Designing a minibinder against a Thermoprotei thioesterase

The surface that the binder covered on this thioesterase from Thermoprotei consisted of a strand near the start of the chain and part of a nearby helix. The strand offered backbone hydrogen bonds, and its side chains joined those of the helix in a largely hydrophobic patch.

The target sequence was: MKSLDYSLKKRYRVERSHLASYVGSGSVDVLSTPSLISFMEDACKTLAEMFIEQSKVTVGTHIDVYHVSPAMLGDEVEIEAKVLSIKGKKLEFFIQAWSGNTLIGYGIHERAVVEPSRFKSEGRVINKSNS

The starting binder, 87 residues long, was: QRRSELFKGLTPEQAKEREEALAEFRRKGEELPEDPNLIFELLSSDGRPEILPGPDTPENRRKFDERAREFGPDVIVLTITRRARNQ

Predicted starting complex, target first:
């Protein structure tokens, strides 16, 4: 029996709008945790597109991240996302963030496969998680 | 994904090219031969994507990393590997 492992690497430059002092989550000029999470979710969303029908999309449903080292304005942060499982409409990922040889953060992310038609405005309220 | 100001500006053509590249890469992954320990990488940026096949060895991973650097800092690297399970 054979198996395939899927991963994605994507780089993000730390810009002023990503800093903790700018987004209000802290007082210093380092990459904010919300911005790190945003990079991680973007990477996982992109990787998820390898596994879903073109008629479908994914939405984030869970993220658990340890932000363990700072990154500074102008640094490049490389996100590596790896597929841990695909079960029904649920995808689970392991994520690491690196700047050079420094581990910036790591964690787990879950996404749900949904039909875009669930977002039609025929009086329906679209359920979503803030991710 | 393209939530930051830096990434919101994809033209419709660029978005279509990226979607087509992802679809092609997925098809190639589904068509992979039974040979274990293969690695395929898709390198994608604002130009034409490139798919790099080969054995999953440290030498090939280094060569693929060098090629990715030639694409520039905005490259997206997608990787598919095949290995024997329960070995």
């Amino acid at each position: 029996m054979k198996s395939l492992d899927y991963s994605l690497k994507k780089r993000y430059r730390v810009e002023r709008s990503h800093l903790a002092s700018y987004v209000g989550s802290g007082s210093v000029d380092v990459l904010s945790t919300p911005s790190l999470i945003s990079f991680m979710e973007d990477a996982c969303k992109t990787l998820a597109e390898m596994f879903i029908e073109q008629s479908k999309v994914t939405v984030g449903t869970h993220i658990d991240v340890y932000h363990v080292s700072p990154a500074m304005l102008g640094d490049e942060v490389e996100i590596e996302a790896k597929v841990l499982s695909i079960k029904g409409k649920k995808l689970e990922f392991f994520i690491q963030a690196w700047s050079g040889n420094t581990l910036i953060g790591y964690g787990i992310h879950e996404r749900a496969v949904v039909e875009p038609s669930r977002f039609k405005s025929e009086g329906r309220v679209i359920n979503k998680s803030n991710s | 994904q393209r939530r930051s100001e830096l990434f919101k500006g994809l033209t419709p053509e660029q978005a279509k090219e990226r979607e087509e590249a992802l679809a092609e890469f997925r098809r190639k992954g589904e068509e992979l031969p039974e040979d274990p320990n293969l690695i395929f990488e898709l390198l994608s940026s604002d130009g034409r994507p490139e798919i790099l096949p080969g054995p999953d060895t440290p030498e090939n991973r280094r060569k693929f990393d060098e090629r990715a650097r030639e694409f520039g800092p905005d490259v997206i690297v997608l990787t598919i590997t095949r290995r024997a399970r329960n070995q």

All structures and changes in binding described here were computed, and none was checked by measurement.

The binder laid its third strand alongside the target's, with V77, T79, T81 and the loop residue R83 making backbone hydrogen bonds to target K9, S7, D5 and S3, respectively. Between them, binder I76, L78, I80 and R82 supplied side-chain packing, while F25 and R26 of the first helix rested against target M50. Each new design was made from, and compared with, the best so far, called the working design.

The first design, R82→M, replaced a strand arginine that lay against target L4. Bearing this substitution, the binder was predicted to bind much less strongly. No reliable bound arrangement emerged. Methionine is long but uncharged, so arginine's charged, hydrogen-bonding tip may have mattered.

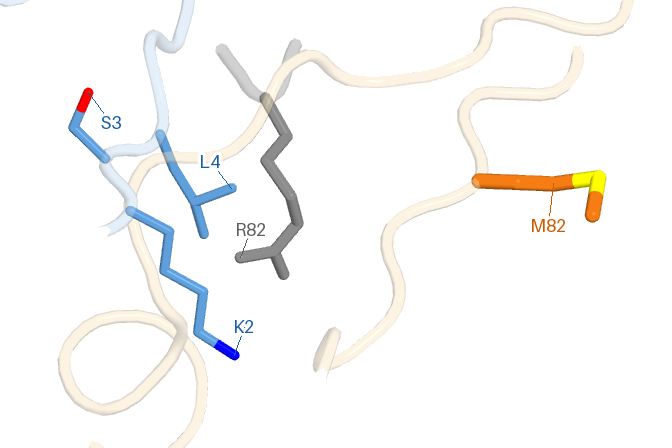
R82→M is overlaid on the earlier pose near target K2, S3 and L4, with the old side chain gray, the new one orange and target residues blue. These views use one predicted model apiece and draw its polar contacts as dashes; some don't hold up in repeat predictions, and the text doesn't count them.

L78→E changed the strand leucine that nestled against target L8 and M50. With glutamate present, the modelled hold loosened greatly. The binder could not be placed with confidence, probably because burying a charge against hydrophobic side chains is costly.

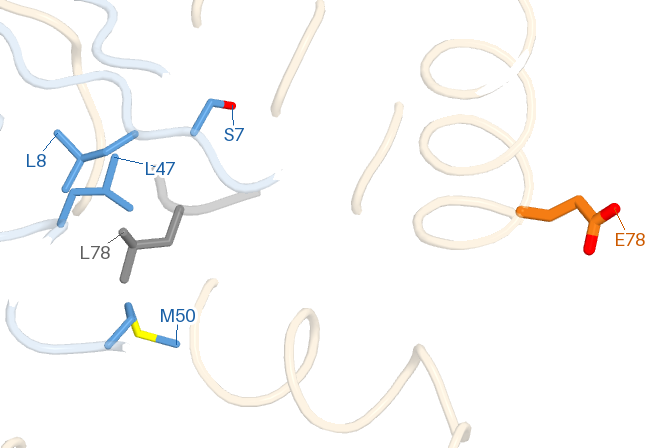
L78→E is overlaid on the earlier pose beside target S7, L8, L47 and M50.

T79→N altered the threonine whose backbone paired with target S7. As a result, predicted affinity fell sharply, leaving no dependable pose. Threonine branches at its beta carbon, which favors an extended strand, and asparagine may have supported that shape less well.

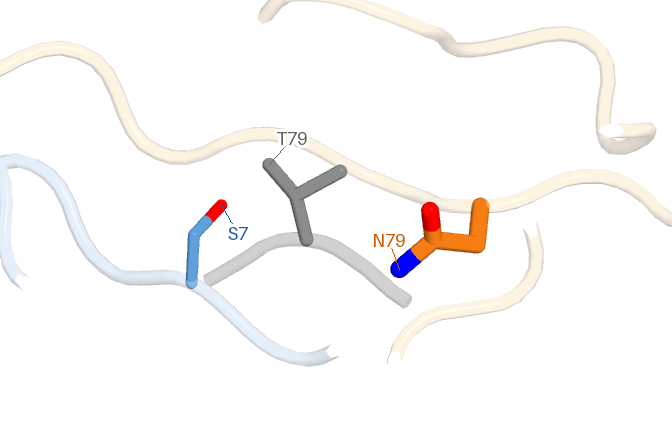
T79→N is overlaid on the earlier pose next to target S7.

T79→D put aspartate at the same place opposite target S7. Bearing it, the binder was expected to bind far less strongly. Its position was again uncertain. Aspartate also lacks beta branching, which suggested that a side chain can matter even where the backbone makes the contact.

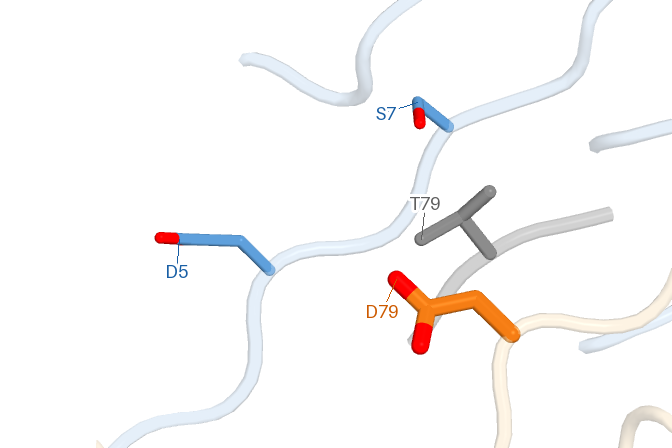
T79→D is overlaid on the earlier pose near target D5 and S7.

L6→R + I76→M + V77→Y changed a loop leucine with no steady target contact, a strand isoleucine lying against target L8 and K10, and the valine paired with target K9. With these present, the computed hold loosened greatly, and no convincing complex formed. Losing two beta-branched strand residues may have hurt, but the effects could not be separated.

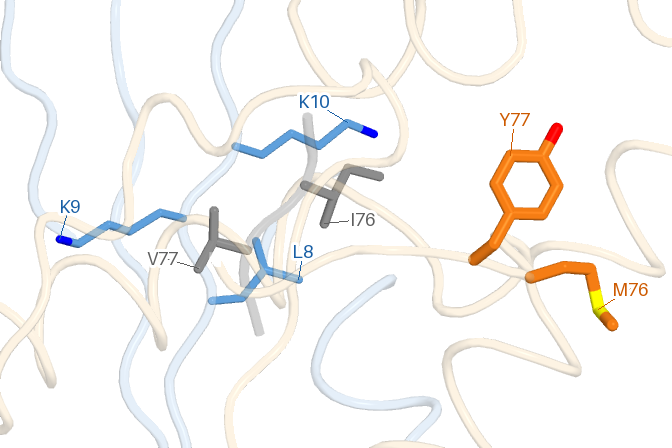
I76→M + V77→Y is overlaid on the earlier pose with target L8, K9 and K10.

V75→E lay in the loop just before the pairing strand, where valine grazed target K9 and R11. As a result, predicted affinity decreased. Glutamate only brushed K9 and formed no salt bridge, although binder L6 gained contact with target E49. Nearby positive charges were apparently not enough to reward an acid.

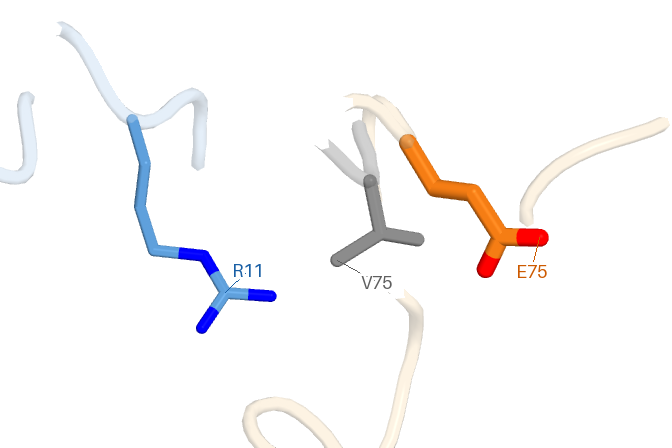
V75→E is shown with target R11.

K63→R changed a second-helix lysine that made no lasting contact with the target. Bearing this substitution, the binder was predicted to bind more strongly, and it became the working design. Arginine made no lasting contact either, so the contacts did not explain the gain.

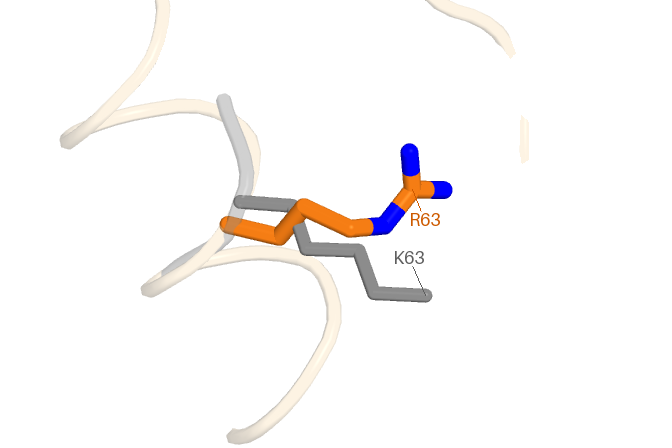
K63→R is shown with no target residue close enough to draw.

V75→A shortened the loop valine, which now skimmed target K9, K10 and R11. With alanine present, the modelled hold loosened. The light contacts persisted, binder A68 and R69 engaged target R11, and R69 gained a salt bridge to target E76. Added contacts thus did not ensure improvement. Given both replacements, valine may have helped shape the entry to the strand.

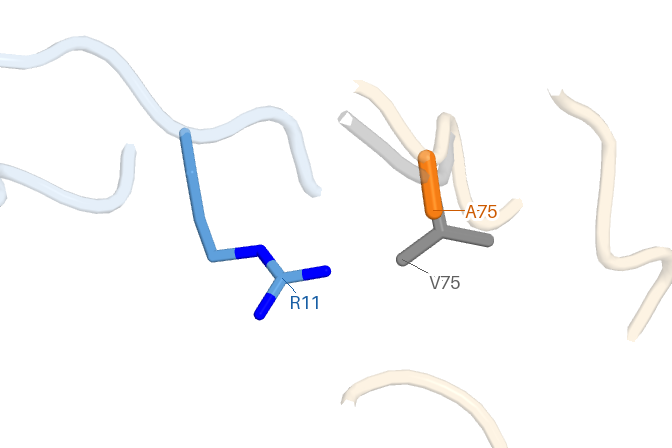
V75→A is shown beside target R11.

P36→G replaced a proline in the binder's first strand that had no steady target partner. As a result, predicted affinity increased, and the substitution joined K63→R in the working design. Glycine had no partner either. Freeing the backbone from proline's ring may have helped the fold settle, though the contacts offered no explanation.

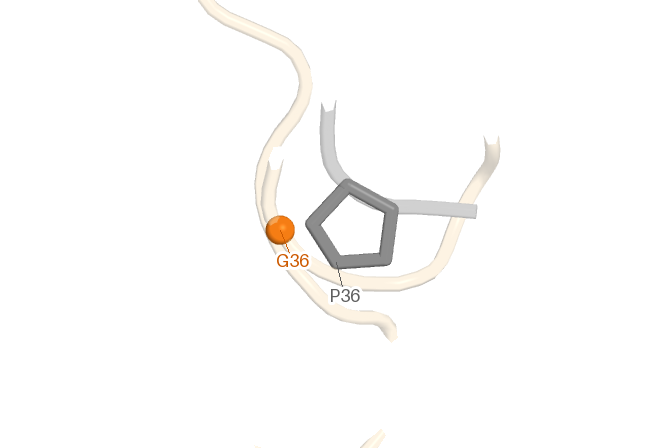
P36→G is shown with no target residue within drawing range.

R82→E reversed the charge of the strand arginine, by now resting against target K2 and L4. Bearing it, the binder was predicted to bind much less strongly. Glutamate kept that packing and formed a salt bridge with K2, but the pose shifted. Binder S4 lost its hydrogen bond to target E49, and binder E5 left target K10 and D42. As with methionine, removing arginine may have unsettled the wider arrangement.

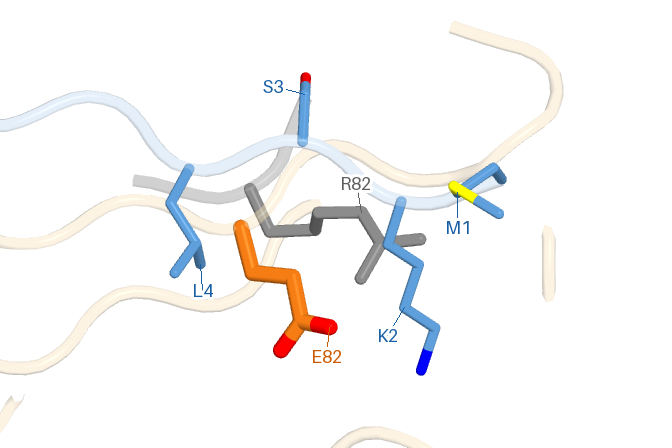
R82→E is shown with target M1, K2, S3 and L4.

R3→S + E5→Y + V75→A altered three loop residues. Binder R3 grazed target E49, and V75 skimmed target K9 through R11. Binder E5 formed a salt bridge with target K10, sat near the like-charged D42, leaned on T46 and made a backbone hydrogen bond to E49. With all three present, the computed hold loosened greatly. Serine had no steady contact, tyrosine kept only the T46 and E49 interactions, and alanine kept its light contacts, while binder A68 gained a backbone bond to target R11. V75→A had been unfavorable alone, but its share here was unclear.

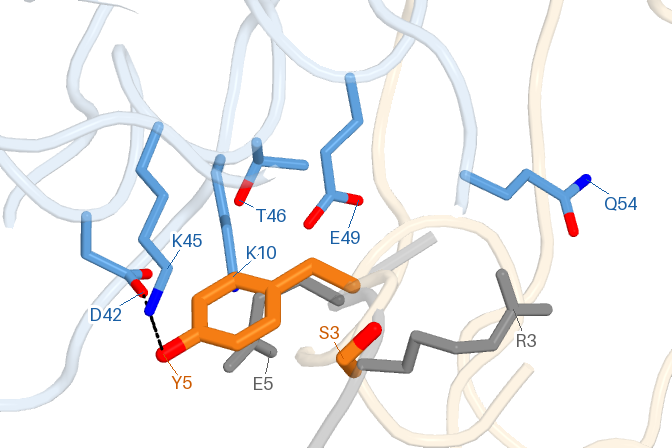
R3→S + E5→Y is shown with target K10, D42, K45, T46, E49 and Q54.

L6→I changed a loop leucine that by this stage lay against target T46 and E49, with a backbone hydrogen bond to the latter. As a result, predicted affinity dropped steeply. Isoleucine kept the bond and the T46 contact but no longer packed against E49, and binder E5 lost its packing with T46. Branching nearer the backbone probably spoiled the loop's fit against the helix.

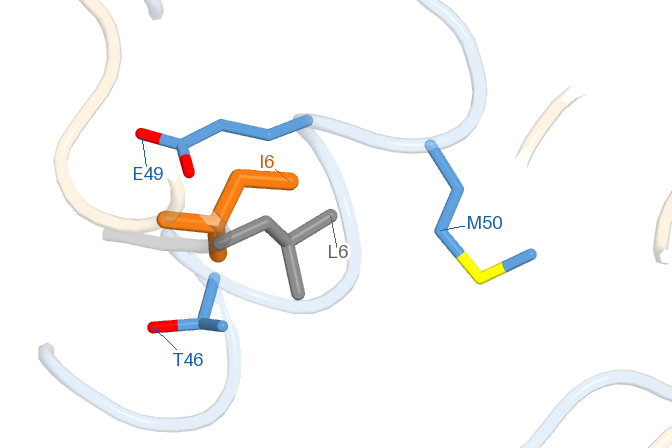
L6→I is shown against target T46, E49 and M50.

R26→E + R69→W + T79→S replaced a first-helix arginine hydrogen-bonded to the backbone of target M50, a second-helix arginine brushing target R11, and the threonine paired with target S7. Bearing these, the binder was expected to bind far less strongly. No trustworthy pose remained. Glutamate cannot donate arginine's hydrogen bond and serine lacks beta branching, but any of the three could have been responsible.

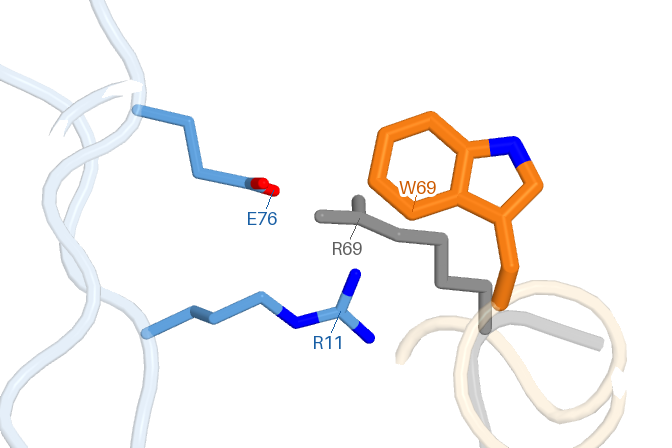
R69→W is overlaid on the earlier pose near target R11 and E76.

P73→D changed a loop proline in slight contact with target R11. With aspartate present, the modelled hold loosened greatly. The contact stayed slight, with no salt bridge, and did not account for the loss. Proline's rigidity may have organized the loop leading into the pairing strand.

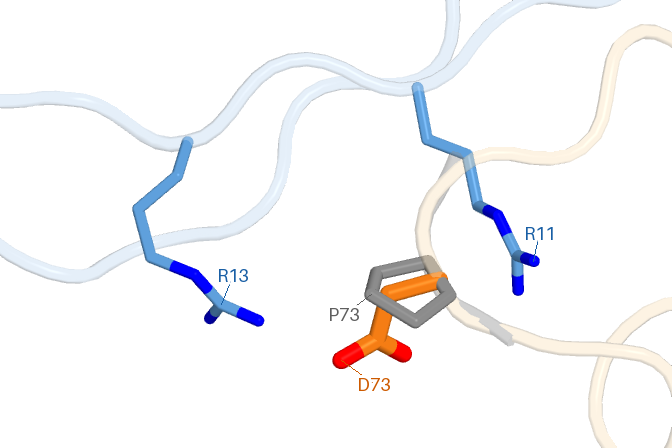
P73→D is shown with target R11 and R13.

E19→P replaced a first-helix glutamate that hydrogen-bonded to target Q54. As a result, predicted affinity fell sharply. That bond vanished, the pose moved, and binder S4 and E5 lost their side-chain interactions with target E49 and K10, respectively. Proline lacks the backbone hydrogen that a helix uses, so it probably distorted this one.

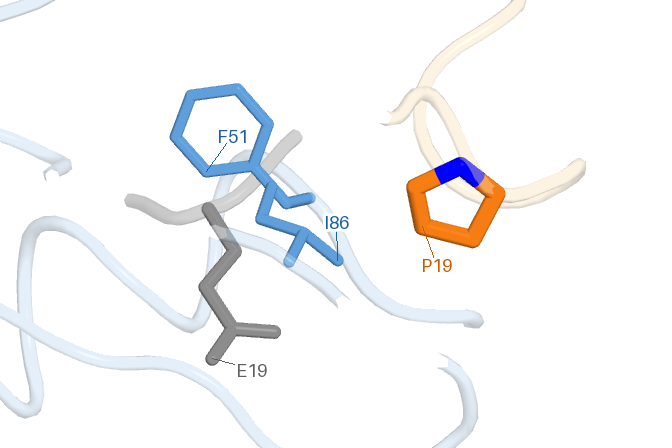
E19→P is shown near target F51 and I86, with the old binder laid onto the new pose.

R3→Y + E31→D + T81→S changed the loop arginine grazing target E49, a first-helix glutamate without a steady partner, and the strand threonine paired with target D5. Bearing these, the binder was predicted to bind much less strongly. Contacts at those positions were unchanged, yet binder S4 lost its bond to target E49, and binder E5 parted from target K10 and D42. Aspartate suits helices less than glutamate does, and serine suits strands less than threonine, but neither effect was isolated.

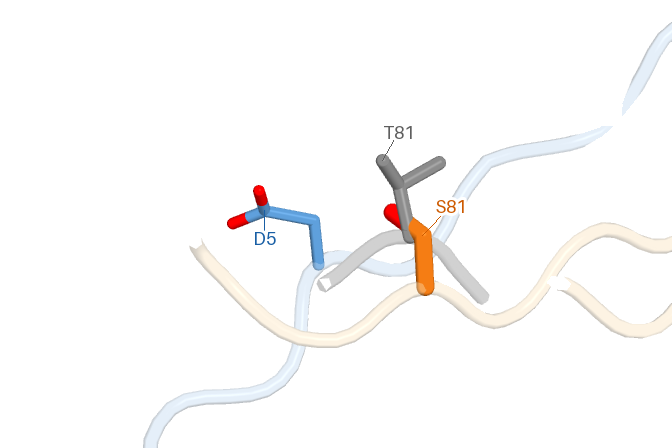
T81→S is shown opposite target D5.

E5→A + R26→L + E41→L replaced the loop glutamate near target K10 and D42, the helix arginine bonded to the backbone of target M50, and a first-strand glutamate with no steady contact. With these present, the computed hold tightened, and all three entered the working design. Alanine gave up both charge interactions but kept the packing with target T46 and the backbone bond to E49. Binder L26 only brushed M50, L41 found no steady partner, and R83 gained a hydrogen bond to the backbone of target K2. Relief of repulsion from D42 may have helped, though no single substitution could be credited.

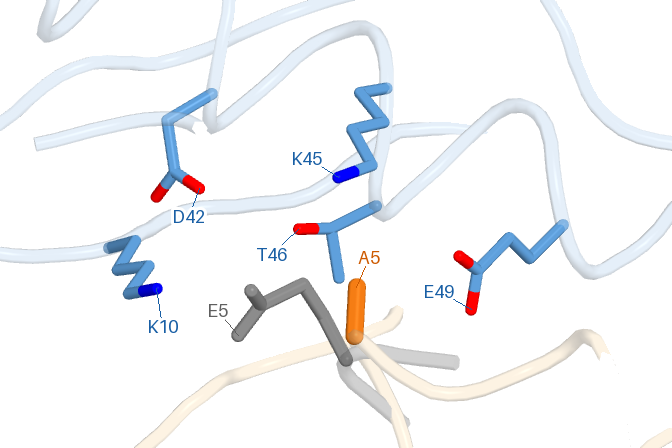
E5→A is shown with target K10, D42, K45, T46 and E49.

The best design overall carried E5→A + R26→L + P36→G + E41→L + K63→R. It was predicted to bind far more strongly than the starting binder, and its interface was modelled with confidence.

Its sequence was: QRRSALFKGLTPEQAKEREEALAEFLRKGEELPEDGNLIFLLLSSDGRPEILPGPDTPENRRRFDERAREFGPDVIVLTITRRARNQ

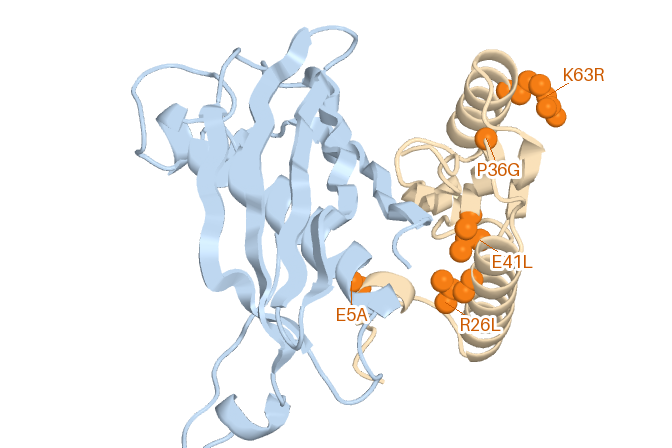
The whole final complex is shown with the target pale blue, the binder pale orange and the side chains that differ from the start as orange spheres.

For this target, the predictions favored a binder strand paired through V77, T79 and T81, continuing into R83, which also formed a salt bridge with target D5. They favored beta-branched threonine at 79, arginine at 82, and hydrophobic side chains over the patch: binder I76 on target L8 and K10, L78 on L8 and M50, I80 on L4 and Y6, and F25 on M50.

Around that core, the preferred model set binder A5 and L6 against target T46 and E49, with leucine favored over isoleucine at 6. Binder D65 supplied an acid for target K9, and the backbone of G72 bonded to target R11. Glycine at 36 and arginine at 63 were favored without steady target contact. The predictions argued against an acid at 78, poor strand formers at 79, proline at 19 in the first helix, and replacing P73 or V75, however lightly those two met the target.